How do you grip a protein surface that offers few large hydrophobic side chains? That is the problem posed by this site on a heavy-metal-associated domain-containing protein from Erysipelothrix. A binder has to work with exposed backbone at glycines, a pair of cysteines, histidines, a tyrosine and charges of both signs.

The target sequence: MEKEFKVTGMTCGGCVRHVTHAVQDIVGVETVDVDLTSGIAKVKADASVTDAQIIAAINESGYSAQ

The starting design, an 82-residue minibinder: GKKRRVLELLERSIERARSVVPSASLRRMLRKFYEGFLIQEESEVRAFATNQANNLVEMAKSDPRGLRFMMELRRRVRRALQ

A model of the two together, with the target as the first chain:
Amino acid sequence: MEKEFKVTGMTCGGCVRHVTHAVQDIVGVETVDVDLTSGIAKVKADASVTDAQIIAAINESGYSAQ
Amino acid sequence: GKKRRVLELLERSIERARSVVPSASLRRMLRKFYEGFLIQEESEVRAFATNQANNLVEMAKSDPRGLRFMMELRRRVRRALQ
């Protein structure tokens, strides 16, 4: 899959790295690109990874994703 | 330094939260704060810790015991940061 998620609650570069690591830790995620200015996380992953898994990982890290 | 002080505070807080914070999701968020904080460079720790402490307070607003815990944690994080 290749999808974009809107993330709010990121205020610094450390927040971007935090979200990146949280999503990368999901088994099957290939690449993650998070842009602080737009709040967009671009995720490339295999077909077994669901939107819900990505959203949950971001939410559990203290951010809001949709 | 500040990073070490905040790390030690978060470790203690994770242990205390096991018995004080009923919400499993809030307890997981606190652990994620700790994990995210570990990877921060010294120059980044103030901004990251401030952001995460504020986010935890916001996320706890529907849980009175969790809210009190996270407000106290935020106070202690602010003190540890100077």
């Amino acid at each position: 899959m290749e999808k974009e998620f809107k993330v709010t609650g990121m205020t610094c570069g450390g927040c971007v790295r935090h979200v990146t690591h949280a999503v990368q830790d999901i088994v099957g995620v290939e690449t993650v690109d998070v842009d602080l200015t737009s709040g967009i996380a671009k995720v490339k992953a295999d077909a077994s990874v669901t939107d819900a898994q990505i959203i949950a990982a971001i939410n559990e890290s203290g951010y809001s994703a949709q | 330094g500040k990073k070490r002080r905040v790390l030690e505070l978060l470790e203690r807080s994770i242990e205390r939260a096991r018995s004080v914070v009923p919400s499993a999701s809030l307890r997981r968020m606190l652990r994620k704060f700790y994990e995210g904080f570990l990877i921060q460079e010294e120059s980044e720790v103030r901004a990251f810790a401030t952001n995460q402490a504020n986010n935890l307070v916001e996320m706890a607003k529907s849980d009175p015991r969790g809210l009190r815990f996270m407000m106290e944690l935020r106070r202690r994080v602010r003190r540890a940061l100077q």

No experiment stands behind these structures or binding outcomes; all are computed predictions. Each mutant is made from the best design so far, called the reference, and compared with it.

## M29N

Q: Does M29N improve predicted binding to the target?

A: No, it makes predicted binding worse. Met29, on the binder's second helix, rests against target Glu60. The shorter, polar asparagine only grazes target Asn59 and Glu60, and binder Asn51 loses its packing against target Thr11. Methionine's reach probably matters here, and the starting design remains the reference.

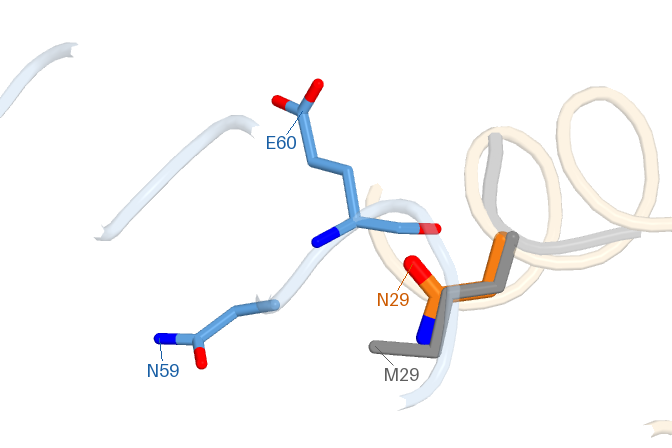
M29N near target Asn59 and Glu60, with the old side chain in gray, the new one in orange and target residues in blue. Dashes in these pictures mark polar contacts in a single prediction; the text follows the consensus of the predictions, so the two can differ.

## A24P and R46K

Q: If you tried A24P with R46K, what would you anticipate for binding?

A: A predicted improvement, and both changes enter the reference. Position 24 in the binder's second helix and position 46 in its third make no lasting target contact before or after. The contacts don't explain the gain, and neither change can be credited alone.

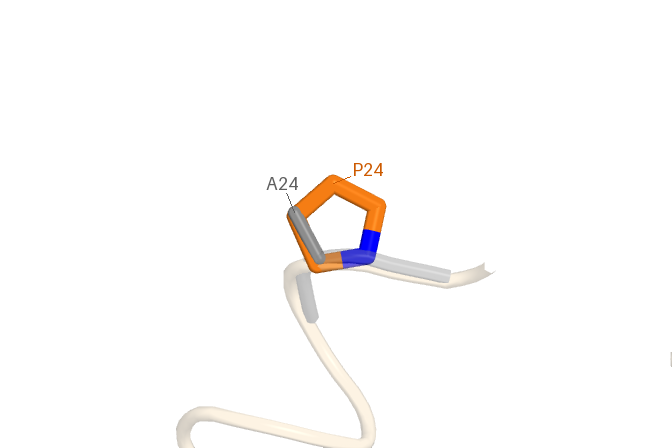
A24P, with no target residue near enough to draw.

## N51L and N55I

Q: Would ordering N51L with N55I give me a better binder than I have now?

A: No, a far worse one is predicted. On the binder's third helix, Asn51 hydrogen-bonds to target Thr11 and the Gly9 backbone, while Asn55 bonds to the backbone of target Gly9 and Gly62. Hydrocarbon side chains cannot make these bonds. Ile55 lies against target Gly62, but Leu51 hardly meets the surface, and binder Lys32, Ala47 and Phe48 lose packing too. The exposed loops appear to need polar partners.

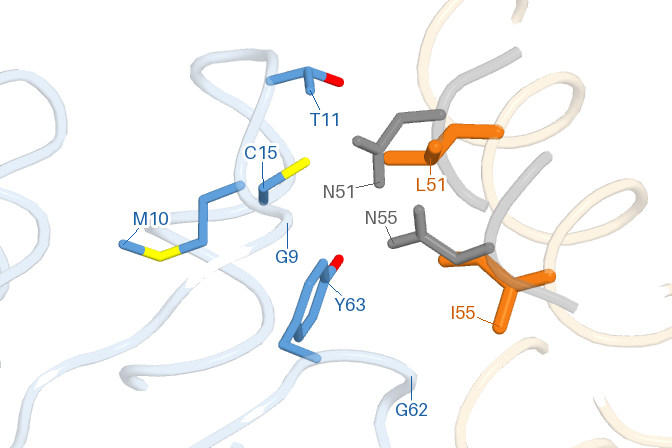
N51L and N55I beside target Gly9, Thr11, Cys15, Gly62 and Tyr63.

## A47S and F48V

Q: Does A47S with F48V improve binding?

A: No, predicted binding is much worse. In the reference's third helix, Ala47 touches target Cys12 and Phe48 covers target Gly14, Cys15 and His18. The mutant has no reliable bound arrangement. Valine probably cannot cover what the ring did, though serine's added polarity may also contribute.

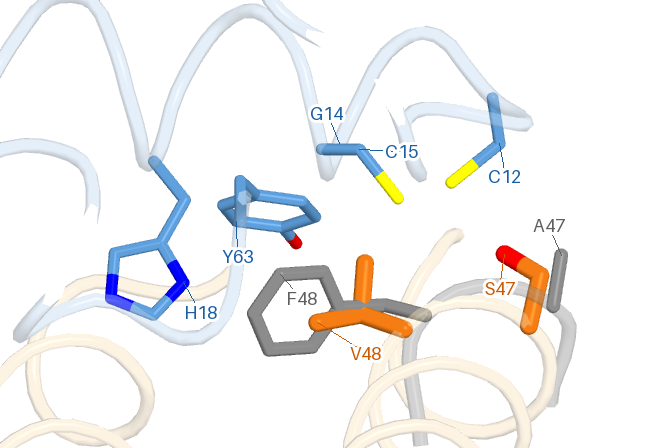
A47S and F48V with target Cys12, Gly14, Cys15, His18 and Tyr63.

## M29A and K32H

Q: What would you expect from trying M29A with K32H?

A: A large decline in predicted binding. On the binder's second helix, His32 keeps lysine's backbone hydrogen bond with target His18 and its packing against target Glu60 and Ser61. Ala29, however, scarcely reaches that glutamate, and binder Met59 loses contact with target Tyr63. Thinner packing is a plausible cause, but this mutant cannot separate the two changes.

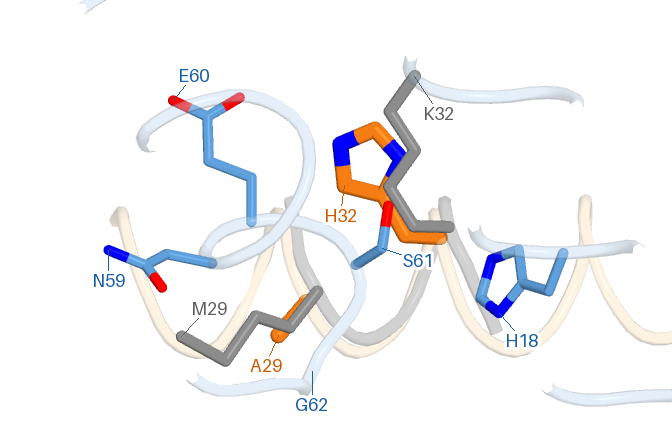
M29A and K32H near target His18, Glu60 and Ser61.

## E44S

Q: Would ordering E44S get me a better binder?

A: No, the prediction is a much worse one. Glu44, on the binder's third helix, forms a salt bridge with target Arg17. Serine has neither the charge nor the length for that, and the mutant cannot be placed confidently on the target. This suggests the charge pair helps anchor the binder.

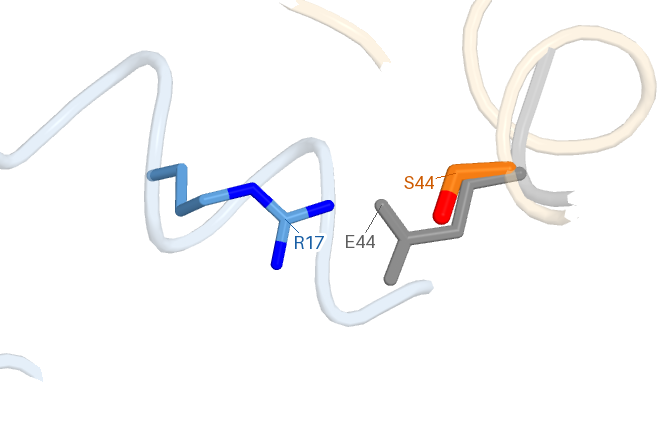
E44S laid onto the earlier design's pose, beside target Arg17.

## N51F

Q: Does N51F improve binding to the target?

A: No, it makes computed binding far worse. Binder Asn51 sits against target Cys15 while hydrogen-bonding to the target's Gly9 and Thr11. With phenylalanine, no convincing complex emerges. The ring cannot supply those bonds and may be too bulky for the space.

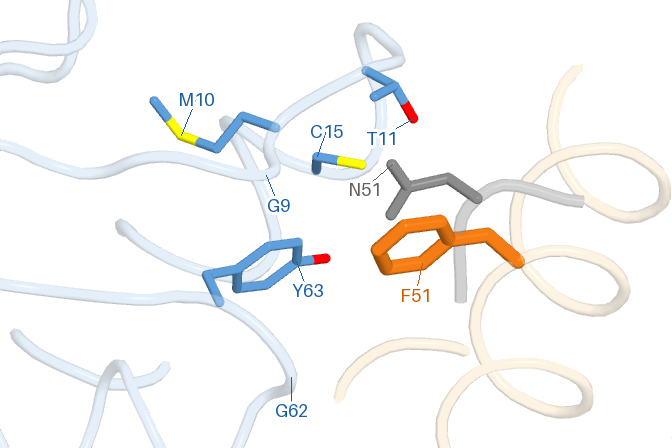
N51F among target Gly9, Met10, Thr11, Cys15, Gly62 and Tyr63.

## K32L and F48Y

Q: If you tried K32L with F48Y, what outcome would you anticipate?

A: A steep predicted decline, with the binder's placement left uncertain. Leucine removes a positive charge near target Glu60, and tyrosine adds a hydroxyl to the ring that lay against target Gly14, Cys15 and His18. Burying a hydroxyl without a partner is costly, but either change could be responsible.

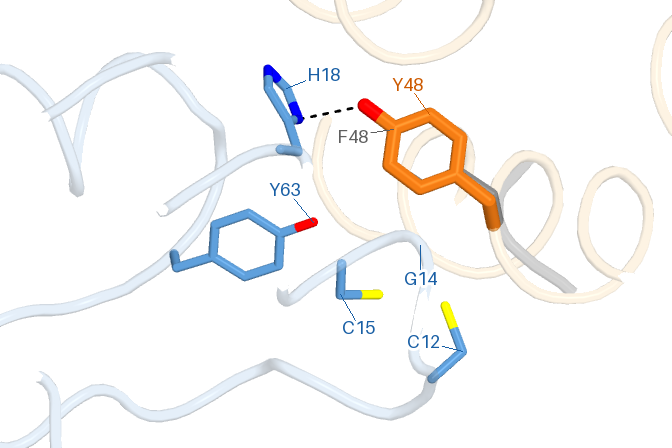
F48Y with target Cys12, Gly14, Cys15, His18 and Tyr63.

## R28L and Q40R

Q: Would R28L with Q40R give me a better binder than the reference?

A: No, it is predicted to be far worse, with no dependable docking. Arg28, on the binder's second helix, makes a salt bridge with target Glu60 that leucine cannot form. Gln40, in a binder loop, hydrogen-bonds to target Arg17 and the Gly14 backbone, so arginine there would face another positive charge. Lost attraction, new repulsion or both may be at work.

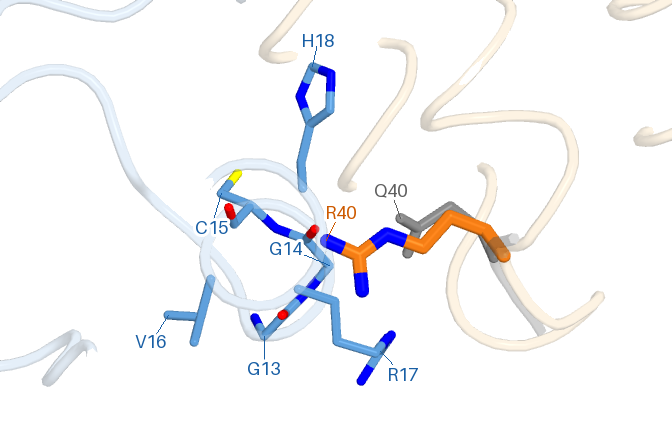
Q40R laid onto the earlier design's pose, near target Gly14, Arg17 and His18.

## Q52W

Q: Does Q52W improve binding?

A: No, modelled binding gets much worse. Gln52, on the binder's third helix, hydrogen-bonds to target Tyr63 and the Ser61 backbone. The tryptophan mutant yields no trustworthy complex to inspect, but its large, rigid rings may simply not fit.

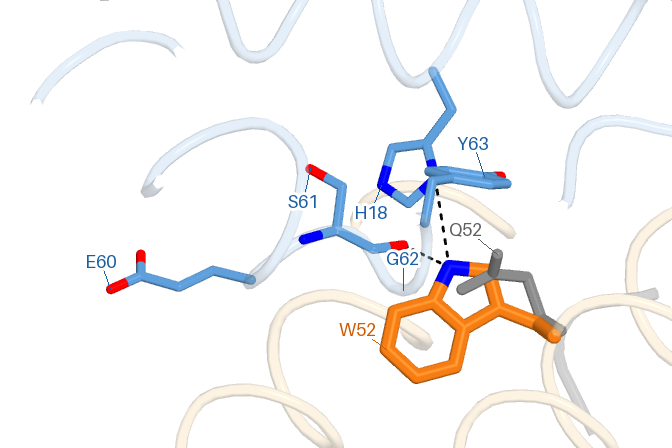
Q52W near target His18, Ser61 and Tyr63.

## Q40Y and E44D

Q: What would you anticipate from Q40Y with E44D?

A: A large predicted decline, without a well-defined binding mode. Binder Gln40 and Glu44 both engage target Arg17 in the reference. Aspartate keeps the charge but shortens the reach, while tyrosine brings a broad ring to where glutamine met target Gly14. Either could upset the local geometry.

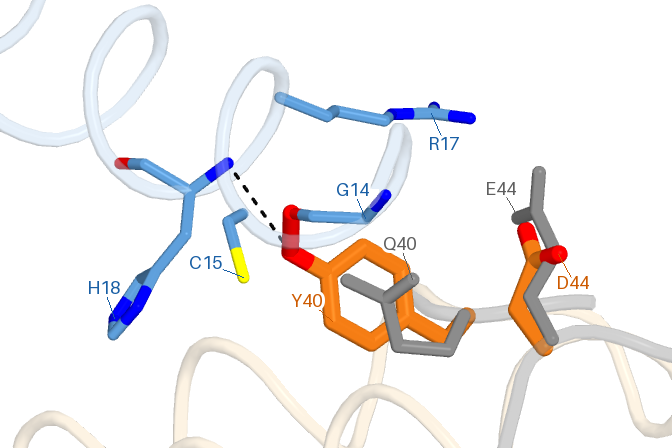
Q40Y and E44D with target Gly14, Cys15, Arg17 and His18.

## K32H

Q: Would ordering K32H alone give me a better binder?

A: No, a worse one is predicted. Binder His32 retains the contacts with target His18, Glu60 and Ser61, and binder Asn51 even gains a hydrogen bond to the target's Thr11 backbone. The contacts don't account for the loss, though mostly neutral histidine may complement the glutamate less well than lysine. The larger drop when M29A is included suggests that alanine adds its own cost.

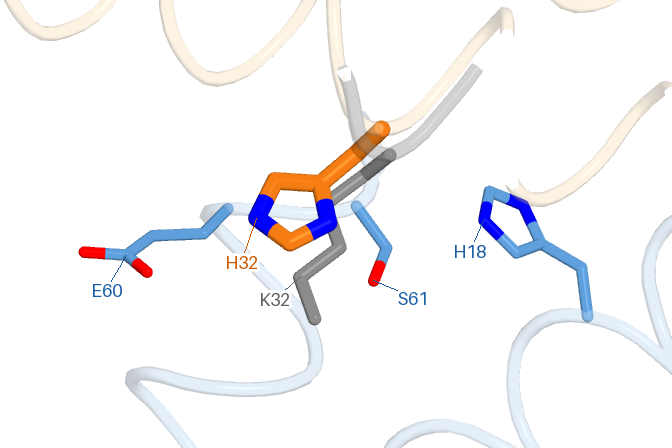
K32H beside target His18, Glu60 and Ser61.

## M59K

Q: Does M59K improve binding to the target?

A: Yes, predicted binding improves, and M59K joins A24P and R46K in the reference. Met59, on the binder's third helix, simply leans on target Tyr63. Lysine lies against target Gly62 and hydrogen-bonds to the target's Tyr63 backbone and Ser64, while binder Asn55 gains packing on the same glycine. A flexible carbon chain ending in an amine seems well suited to this polar patch.

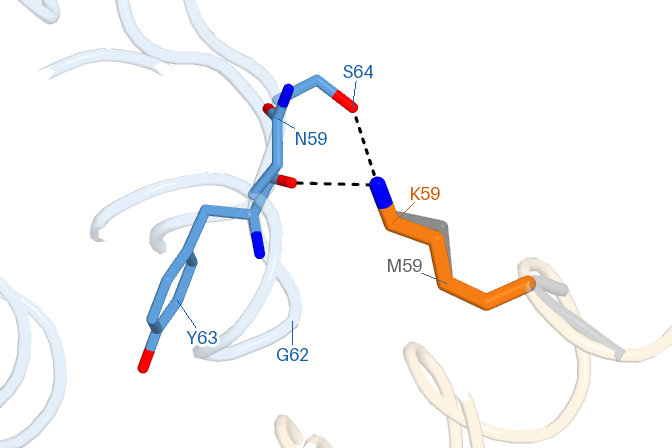
M59K with target Asn59, Gly62, Tyr63 and Ser64.

## A47I

Q: If you tried A47I, what would you expect for binding?

A: A sharp predicted decline. Binder residue 47 touches target Cys12 as either alanine or isoleucine, so no lost contact explains it. The larger, branched side chain may crowd a spot where the helix approaches the target closely.

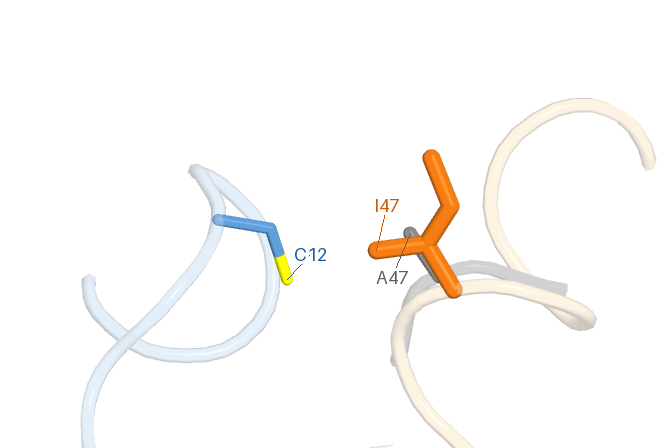
A47I beside target Cys12.

## F37V

Q: Would ordering F37V give me a better binder than I have now?

A: Yes, a better binder is predicted, and this mutant becomes the reference. Neither phenylalanine nor valine at this position in the binder's second helix stays in contact with the target. An effect on the binder's own packing is possible, but the interface offers no explanation.

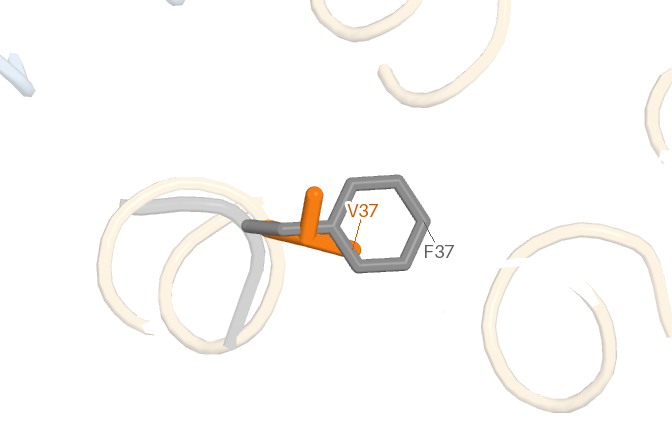
F37V, with no target residue close enough to show.

## Q52L

Q: Does Q52L improve binding?

A: No, it is predicted to be roughly neutral, so the reference keeps Gln52. Leucine gives up the hydrogen bonds to target Ser61 and Tyr63 and nestles against target His18 and Tyr63. Binder Lys59 gains packing on that tyrosine, while binder Asn55 loses its packing on target Gly62. Nonpolar contact apparently compensates, which points to size or shape as tryptophan's problem here.

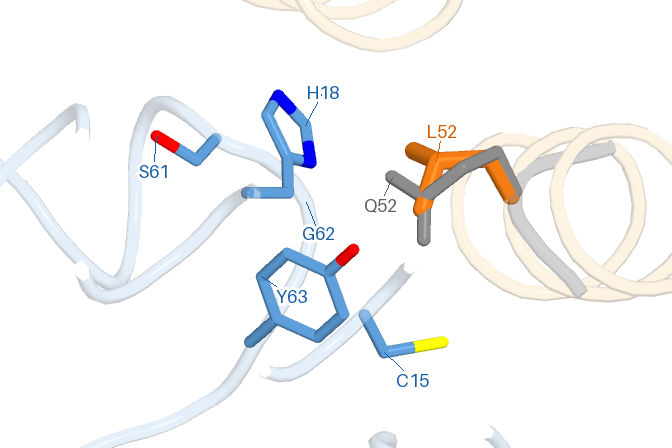
Q52L among target Cys15, His18, Ser61, Gly62 and Tyr63.

## What the target wants

The best design carries A24P, F37V, R46K and M59K. It is predicted to bind far better than the start, with a confidently modelled interface, although only M59K makes steady target contact among these changes.

Its sequence: GKKRRVLELLERSIERARSVVPSPSLRRMLRKFYEGVLIQEESEVKAFATNQANNLVEKAKSDPRGLRFMMELRRRVRRALQ

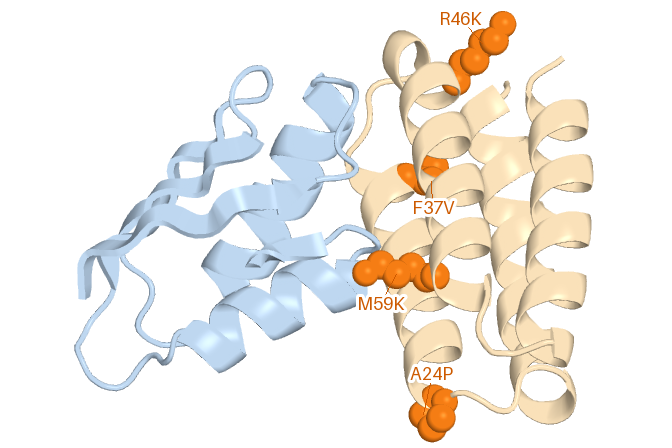
The final complex, with the target in pale blue, the binder in pale orange and side chains that differ from the start as orange spheres.

The predictions favor a close fit over the target's cysteines: a small Ala47 against target Cys12, and Phe48 across target Gly14, Cys15 and His18. Beside them, binder Asn51 and Asn55 supply amides for exposed loop backbone, and Lys59 reaches the target's Tyr63 backbone and Ser64. Binder position 52 accepts glutamine or leucine.

They also favor long, complementary side chains around the target's charges. Binder Glu44 and Gln40 engage target Arg17, with the unvaried Ile39 packed alongside, while binder Arg28, Met29 and Lys32 surround target Glu60. Evidence for binder positions 28, 40, 48 and 55 comes only from paired changes, so their individual importance is less certain.

On these predictions, avoid bulky replacements at binder positions 47 and 51, tryptophan at 52, shorter side chains at 29, histidine at 32 and loss of the acid at 44.